# A helical minibinder against a cyanobacterial low-complexity protein

An isoleucine on a target loop lay at the heart of this site, a hydrophobic side chain surrounded by glycines and by polar and acidic groups. The target was a low-complexity protein from Cyanobacteriota, possibly a single domain of it, and the binder was a 91-residue helical miniprotein. All structures and outcomes here were predicted by a model and have not been verified by experiment.

Target sequence: MRFFHLATLGLIAPLFLSNPVQAFDPIHVQKLLSTGECSGCDLSGADLRGAHLIGADLREANLKGANLTDANLEGADLSGANLMGANLTEAFLTNADMRQTNLDGVNFAQATINDANVYGASMNDLNITNATIYNTAIGVGGEDLEDYKGWP

Starting binder: MKALIKKALSLIAELKALIEELSSGDISDEVKAKIEVDLSDIETIEEYIEIAKNFIAETGDDNNESFIGRLERMIKVLKRKIRHVKAELAQ

Predicted starting complex, target first:
Amino acid sequence: MRFFHLATLGLIAPLFLSNPVQAFDPIHVQKLLSTGECSGCDLSGADLRGAHLIGADLREANLKGANLTDANLEGADLSGANLMGANLTEAFLTNADMRQTNLDGVNFAQATINDANVYGASMNDLNITNATIYNTAIGVGGEDLEDYKGWP
Amino acid sequence: MKALIKKALSLIAELKALIEELSSGDISDEVKAKIEVDLSDIETIEEYIEIAKNFIAETGDDNNESFIGRLERMIKVLKRKIRHVKAELAQ
Repeated sequence: MRFFHLATLGLIAPLFLSNPVQAFDPIHVQKLLSTGECSGCDLSGADLRGAHLIGADLREANLKGANLTDANLEGADLSGANLMGANLTEAFLTNADMRQTNLDGVNFAQATINDANVYGASMNDLNITNATIYNTAIGVGGEDLEDYKGWP
Repeated sequence: MKALIKKALSLIAELKALIEELSSGDISDEVKAKIEVDLSDIETIEEYIEIAKNFIAETGDDNNESFIGRLERMIKVLKRKIRHVKAELAQ
């Protein structure tokens, strides 16, 4: 059975191939996936494809360049996180709290982003191709989004 | 934690009943896709609830802050889904 642990973690290969000098902490990835609590964690470049993160605590986490393709982040708290260059293709972000996040260069292609809070987030060079976006101030032509809260 | 688990299970039961009622009607492909997401999210929340129950059984700790925080956020998710399904039924 020990062979499946390494193969299941499959893990190490994407890190070595895709992550130049920013390496995630494997203990933090395990903590996130097992408990959903990872405030301030180092998850840079982590392979989190398809992760079940509903309501997860990711406040101030380093998610720079992380692969969050198909991840479910509904209701997650990402406030203050660094998502620069992260891949959120097909991710589900309805009701996510992304206040004060760095979203520069994020790929939101085909993501669902309804009723998310992006107050004070940085949003340069986003990809929102075919994203579903409601009541969320993403992709509004480069305006200062600190003035838009998405609710009264 | 035990109170939050009970609340989440109650909301899951309510949401499942509402989804079943909505699914019995003639609904658009868009609504069908939303229902599929809601059912998948329910499964995720149910799995987490089992992890939380096992933690309580193994440790006796009903006050773990990580579990409490996430259960509270999951409850907010369930309440919003219930409101949205009720709104679809009212149309």

The binder faced the target with helices 2 and 3. Its D41, T44, M74 and V77 gathered around target I54, its R70 and R73 hydrogen-bonded to the backbone of that loop, and its K81 paired with target E74. Each step was made on the baseline, the best design up to that point, and compared with it.

## Helix 2 and the flanks of the site

V37H scored above the starting design and became the baseline. Histidine lay against target F92, as valine had, and binder R70 gained a hydrogen bond to the backbone of target T35. A flat, polar ring may have suited the phenylalanine and its polar surroundings better than a small branched side chain.

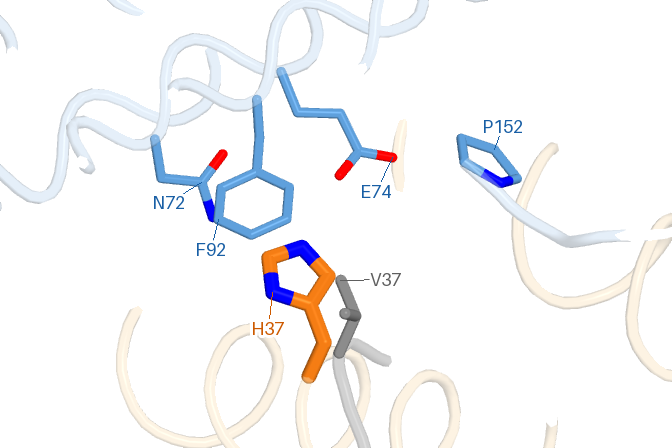
V37H, with the old side chain in gray, the new one in orange, and target N72, E74, F92 and P152 in blue. These views use one predicted model apiece and draw its polar contacts as dashes; a bond that most other predictions lack is treated as absent in the text.

Y48E came out far behind in the prediction and was dropped. In the baseline, the tyrosine only grazed target T35, yet with glutamate the binder could not be placed reliably. So light a contact did not explain so large a loss.

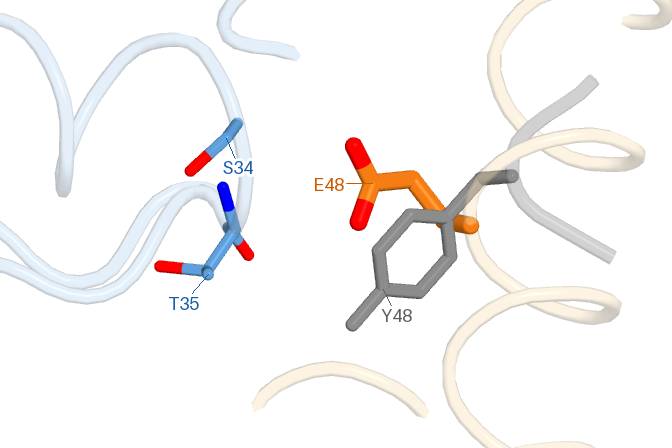
Y48E beside target S34 and T35.

## Helix 3, the central loops and the target's tail

H84W scored about level with the baseline and was not kept. Histidine had rested on W151 in the target's C-terminal tail, whereas tryptophan found no lasting partner. The histidine contact therefore seemed to contribute little.

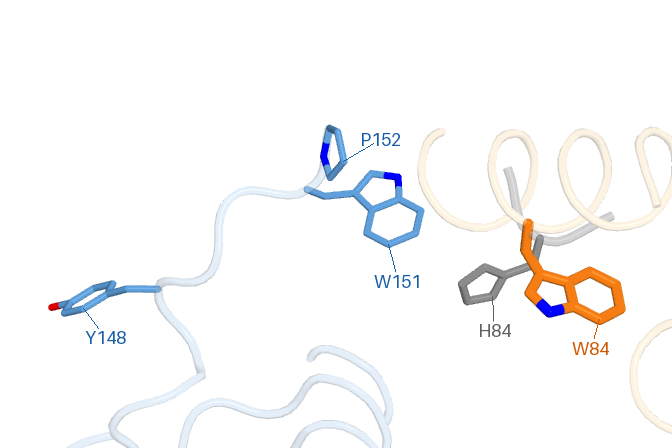
H84W with target Y148, W151 and P152.

With R73I/K81T, predicted binding was far weaker, and the baseline stood. Binder R73 had packed against target G55 and hydrogen-bonded to its backbone, while K81 had formed a salt bridge with target E74. The variant had no dependable docked position. Its shorter, uncharged side chains probably could not replace those bonds, though this step could not apportion the loss between them.

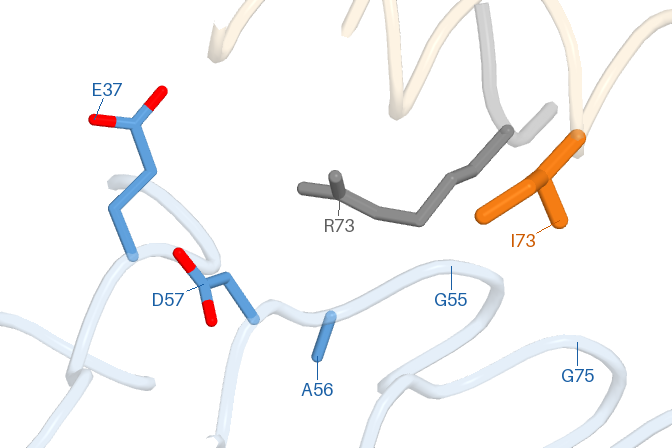
R73I with target E37, G55, A56, D57 and G75.

K81R scored below the baseline, so lysine stayed. Arginine preserved the salt bridge to target E74, but binder T44 lost its hydrogen bond to target H52. The bulkier charged group may have shifted the fit, although the contacts gave no firm explanation.

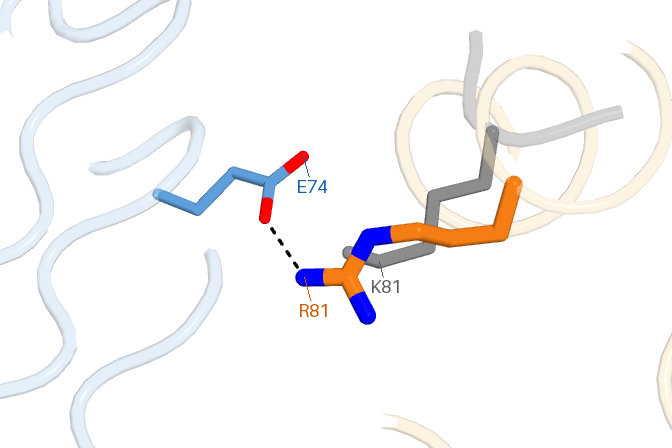
K81R and target E74.

The modelled interface deteriorated sharply with V77K, which was discarded. Valine had nestled against target I54 and E74, and lysine left the binding mode uncertain. Despite the acid nearby, a long, charged side chain was probably hard to accommodate against the isoleucine.

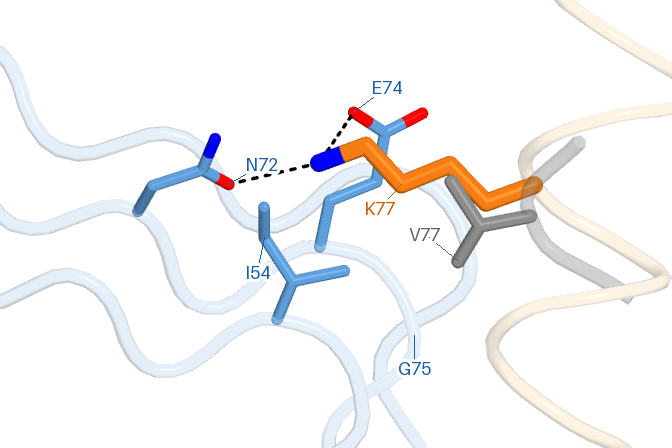
V77K among target I54, N72, E74 and G75.

H84M came out ahead in the prediction and was carried forward. Methionine did not steadily maintain histidine's contact with target W151, and the hydrogen bond from binder T44 to target H52 also disappeared. These contacts did not account for the gain, though methionine's general preference for helices may have helped.

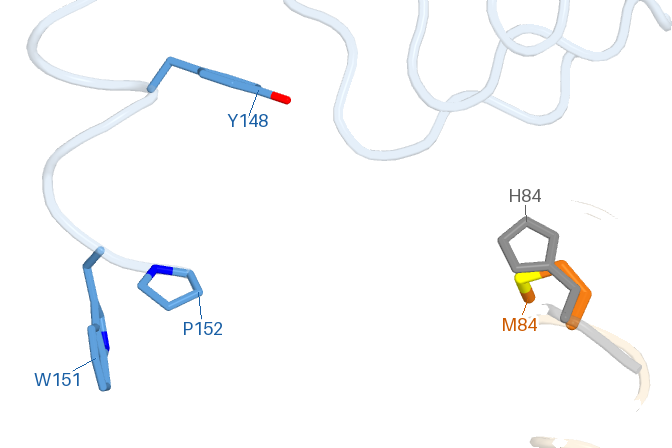
H84M with target Y148, W151 and P152.

R73S scored far below the new baseline and was rejected. Arginine had lain over target G55 and bonded to its backbone, while serine gave no trustworthy complex. Glycine leaves the main chain accessible to a long hydrogen-bond donor, and serine presumably lacked the reach. Losing R73 was thus costly even with K81 intact.

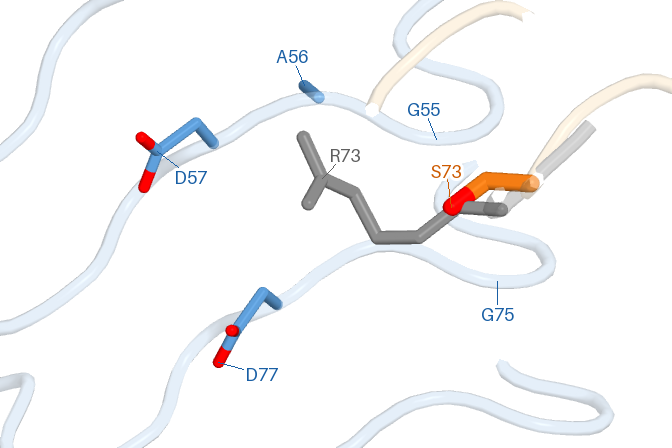
R73S with target G55, A56, D57, G75 and D77.

## The rims at target T35 and N95

Y48S made predicted binding much weaker, and tyrosine was retained. Its glancing contact with target T35 gave way to no stable contact at all. Farther off, binder H37 lost a hydrogen bond to target E74, and binder R80 lost a salt bridge to target D115, both present in the baseline by then. This suggested that tyrosine influenced how the whole binder sat.

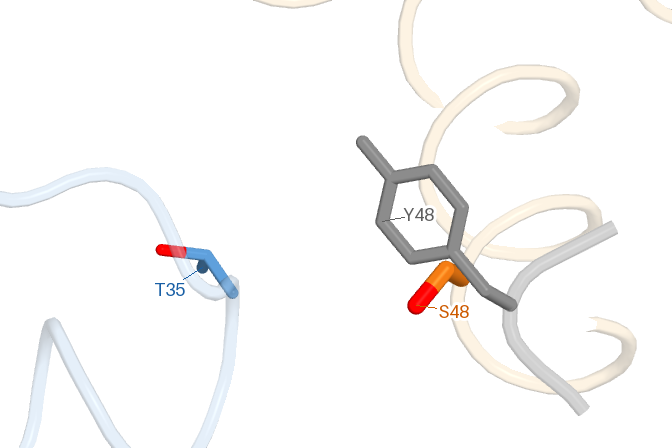
Y48S and target T35.

K76N left the prediction essentially unchanged and was not adopted. Lysine had leaned on target N95, whereas asparagine had no consistent partner. Binder K34, M84 and V85 gained packing against target W151, while binder H37 lost its bond to target E74, so the changes may have offset each other.

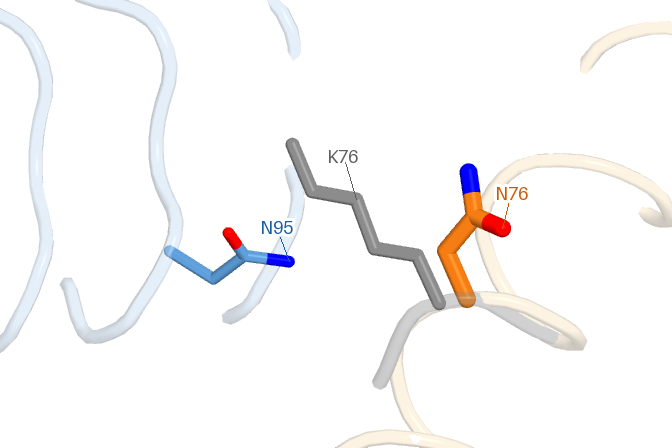
K76N and target N95.

Y48N fell far behind in the prediction and was set aside. Asparagine did not hold even tyrosine's faint contact with target T35, which again left the size of the loss unexplained. Since glutamate, serine and asparagine all fared badly, the aromatic ring may have supported the binder's own helical packing.

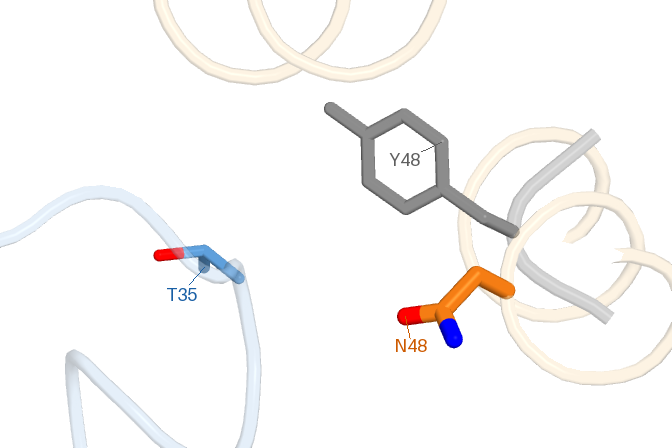
Y48N and target T35.

## Around the target's I54 loop and out to its tail

T44D improved the modelled interface and entered the baseline. Threonine had been touching target I54, whereas aspartate packed against target H52 and restored a hydrogen bond to it. A carboxylate is a good acceptor for a histidine NH, which plausibly contributed. Elsewhere, binder L22 and K34 came to rest on target W151, and K34 also bonded to its backbone.

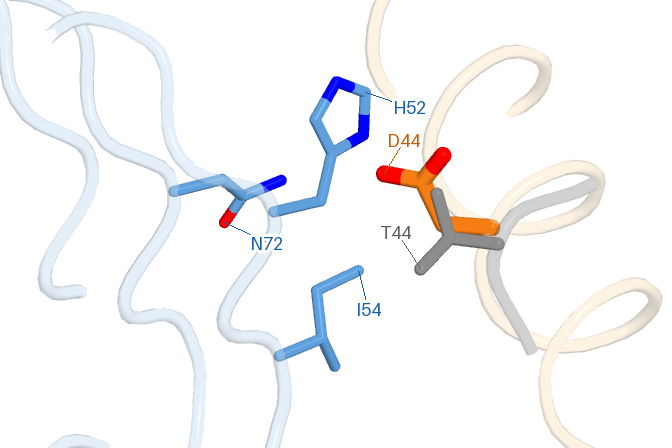
T44D with target H52, I54 and N72.

Predicted binding was far weaker with R70N, so arginine remained. It had hydrogen-bonded to the backbone of target T35 and I54 while lying across G36 and G55. The asparagine variant could not be docked with confidence, probably because a short amide could not span the two loops.

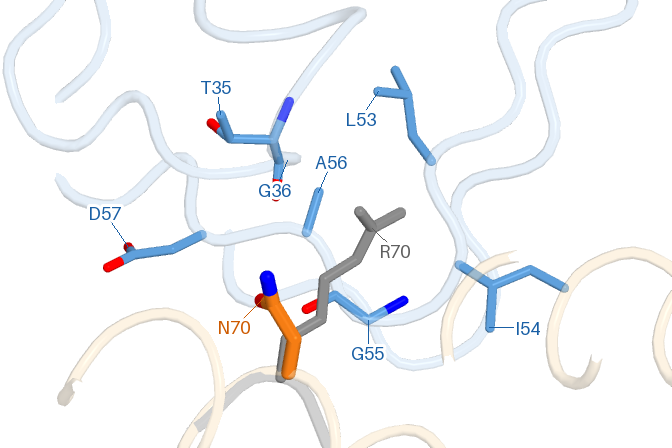
R70N, laid onto the earlier design's pose, with target T35, G36, I54, G55 and D57.

R73Y also scored far below the baseline and was dropped. Arginine's packing and backbone bond at target G55 gave way to an unreliable placement of the binder. Taken with serine, this suggested that neither a hydroxyl nor bulk could replace a flexible chain ending in a guanidinium group.

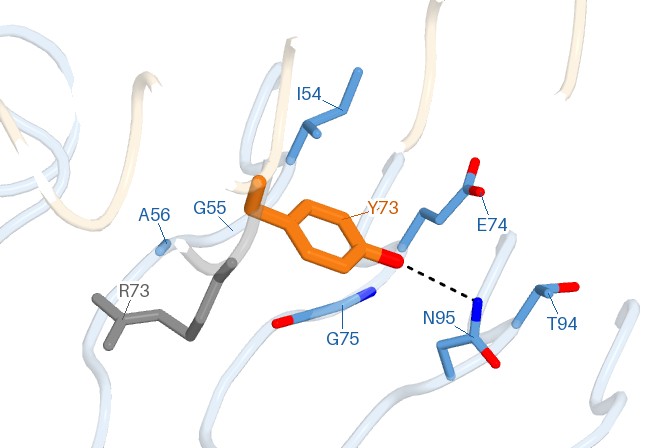
R73Y with target I54, G55, A56, E74, G75, T94 and N95.

K34Y/D41V came out ahead in the prediction, and both substitutions were kept. Tyrosine packed against target W151 and P152 as lysine had, but without the backbone hydrogen bond. Valine retained aspartate's contact with target I54, gave up its bond to target N72, and removed a negative charge close to target E74. Binder D44 also gained contact with target I54, and the backbone of binder K76 bonded to target N95. Aromatic packing, relief of repulsion or both could have been responsible, as neither substitution was tested alone.

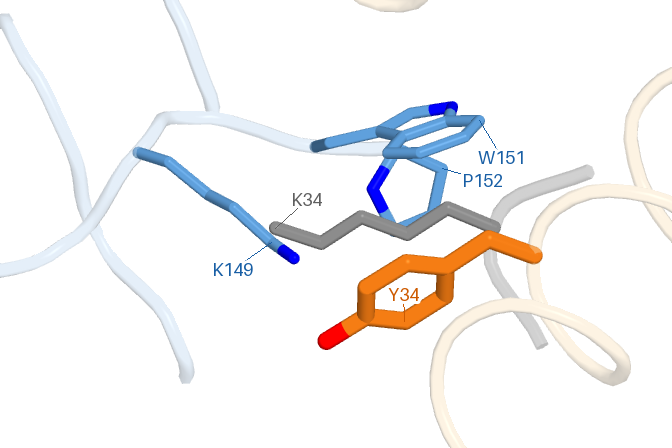
K34Y with target K149, W151 and P152.

With V41Y the modelled interface deteriorated, and valine stayed. Tyrosine kept the contact with target I54 and also reached target E74, while binder V77 gained contact with target N95. However, binder I35 parted from target W151, binder I45 parted from target I54, and the bond between the binder's K76 backbone and target N95 was lost. The larger ring may have wedged the surfaces apart.

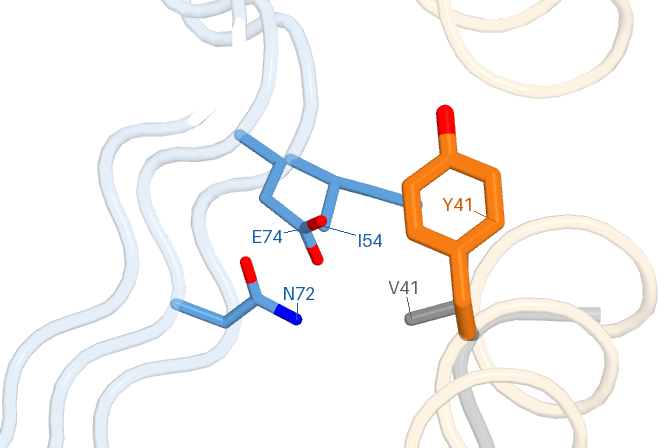
V41Y with target I54, N72 and E74.

## The whole interface

The best design carried K34Y/V37H/D41V/T44D/H84M. It scored far above the start, and its interface was predicted with confidence.

Final binder: MKALIKKALSLIAELKALIEELSSGDISDEVKAYIEHDLSVIEDIEEYIEIAKNFIAETGDDNNESFIGRLERMIKVLKRKIRMVKAELAQ

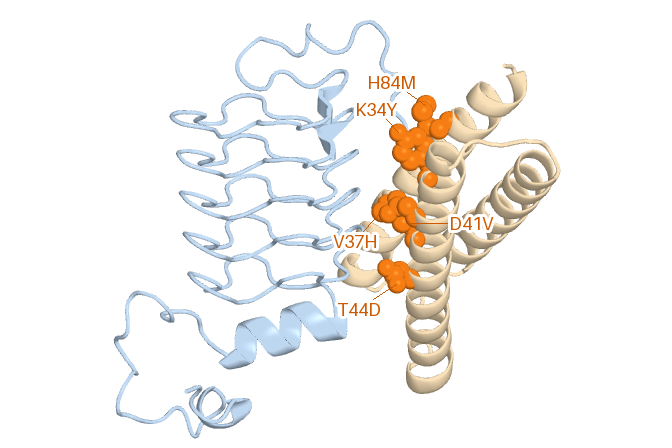
The final complex, with the target in pale blue, the binder in pale orange, and side chains that differ from the start as orange spheres.

The predictions favored a compact hydrophobic patch around target I54, formed by binder V41, I45 and M74, with V77 alongside against target E74. A large ring at binder position 41 or a lysine at 77 was disfavored. At the target's tail, the best model surrounded W151 with largely nonpolar side chains, including binder L22, Y34, I35, M84 and V85, although added contact there did not always bring a gain.

Around that patch, the predictions favored well-matched polar groups: arginines at binder positions 70 and 73 to reach the loop backbones, aspartate at 44 for target H52, histidine at 37 for target F92 and E74, and lysine rather than arginine at 81 for target E74. They argued strongly against replacing either R70 or R73, and against trading binder Y48 for a smaller polar or acidic residue, however little it appeared to touch the target.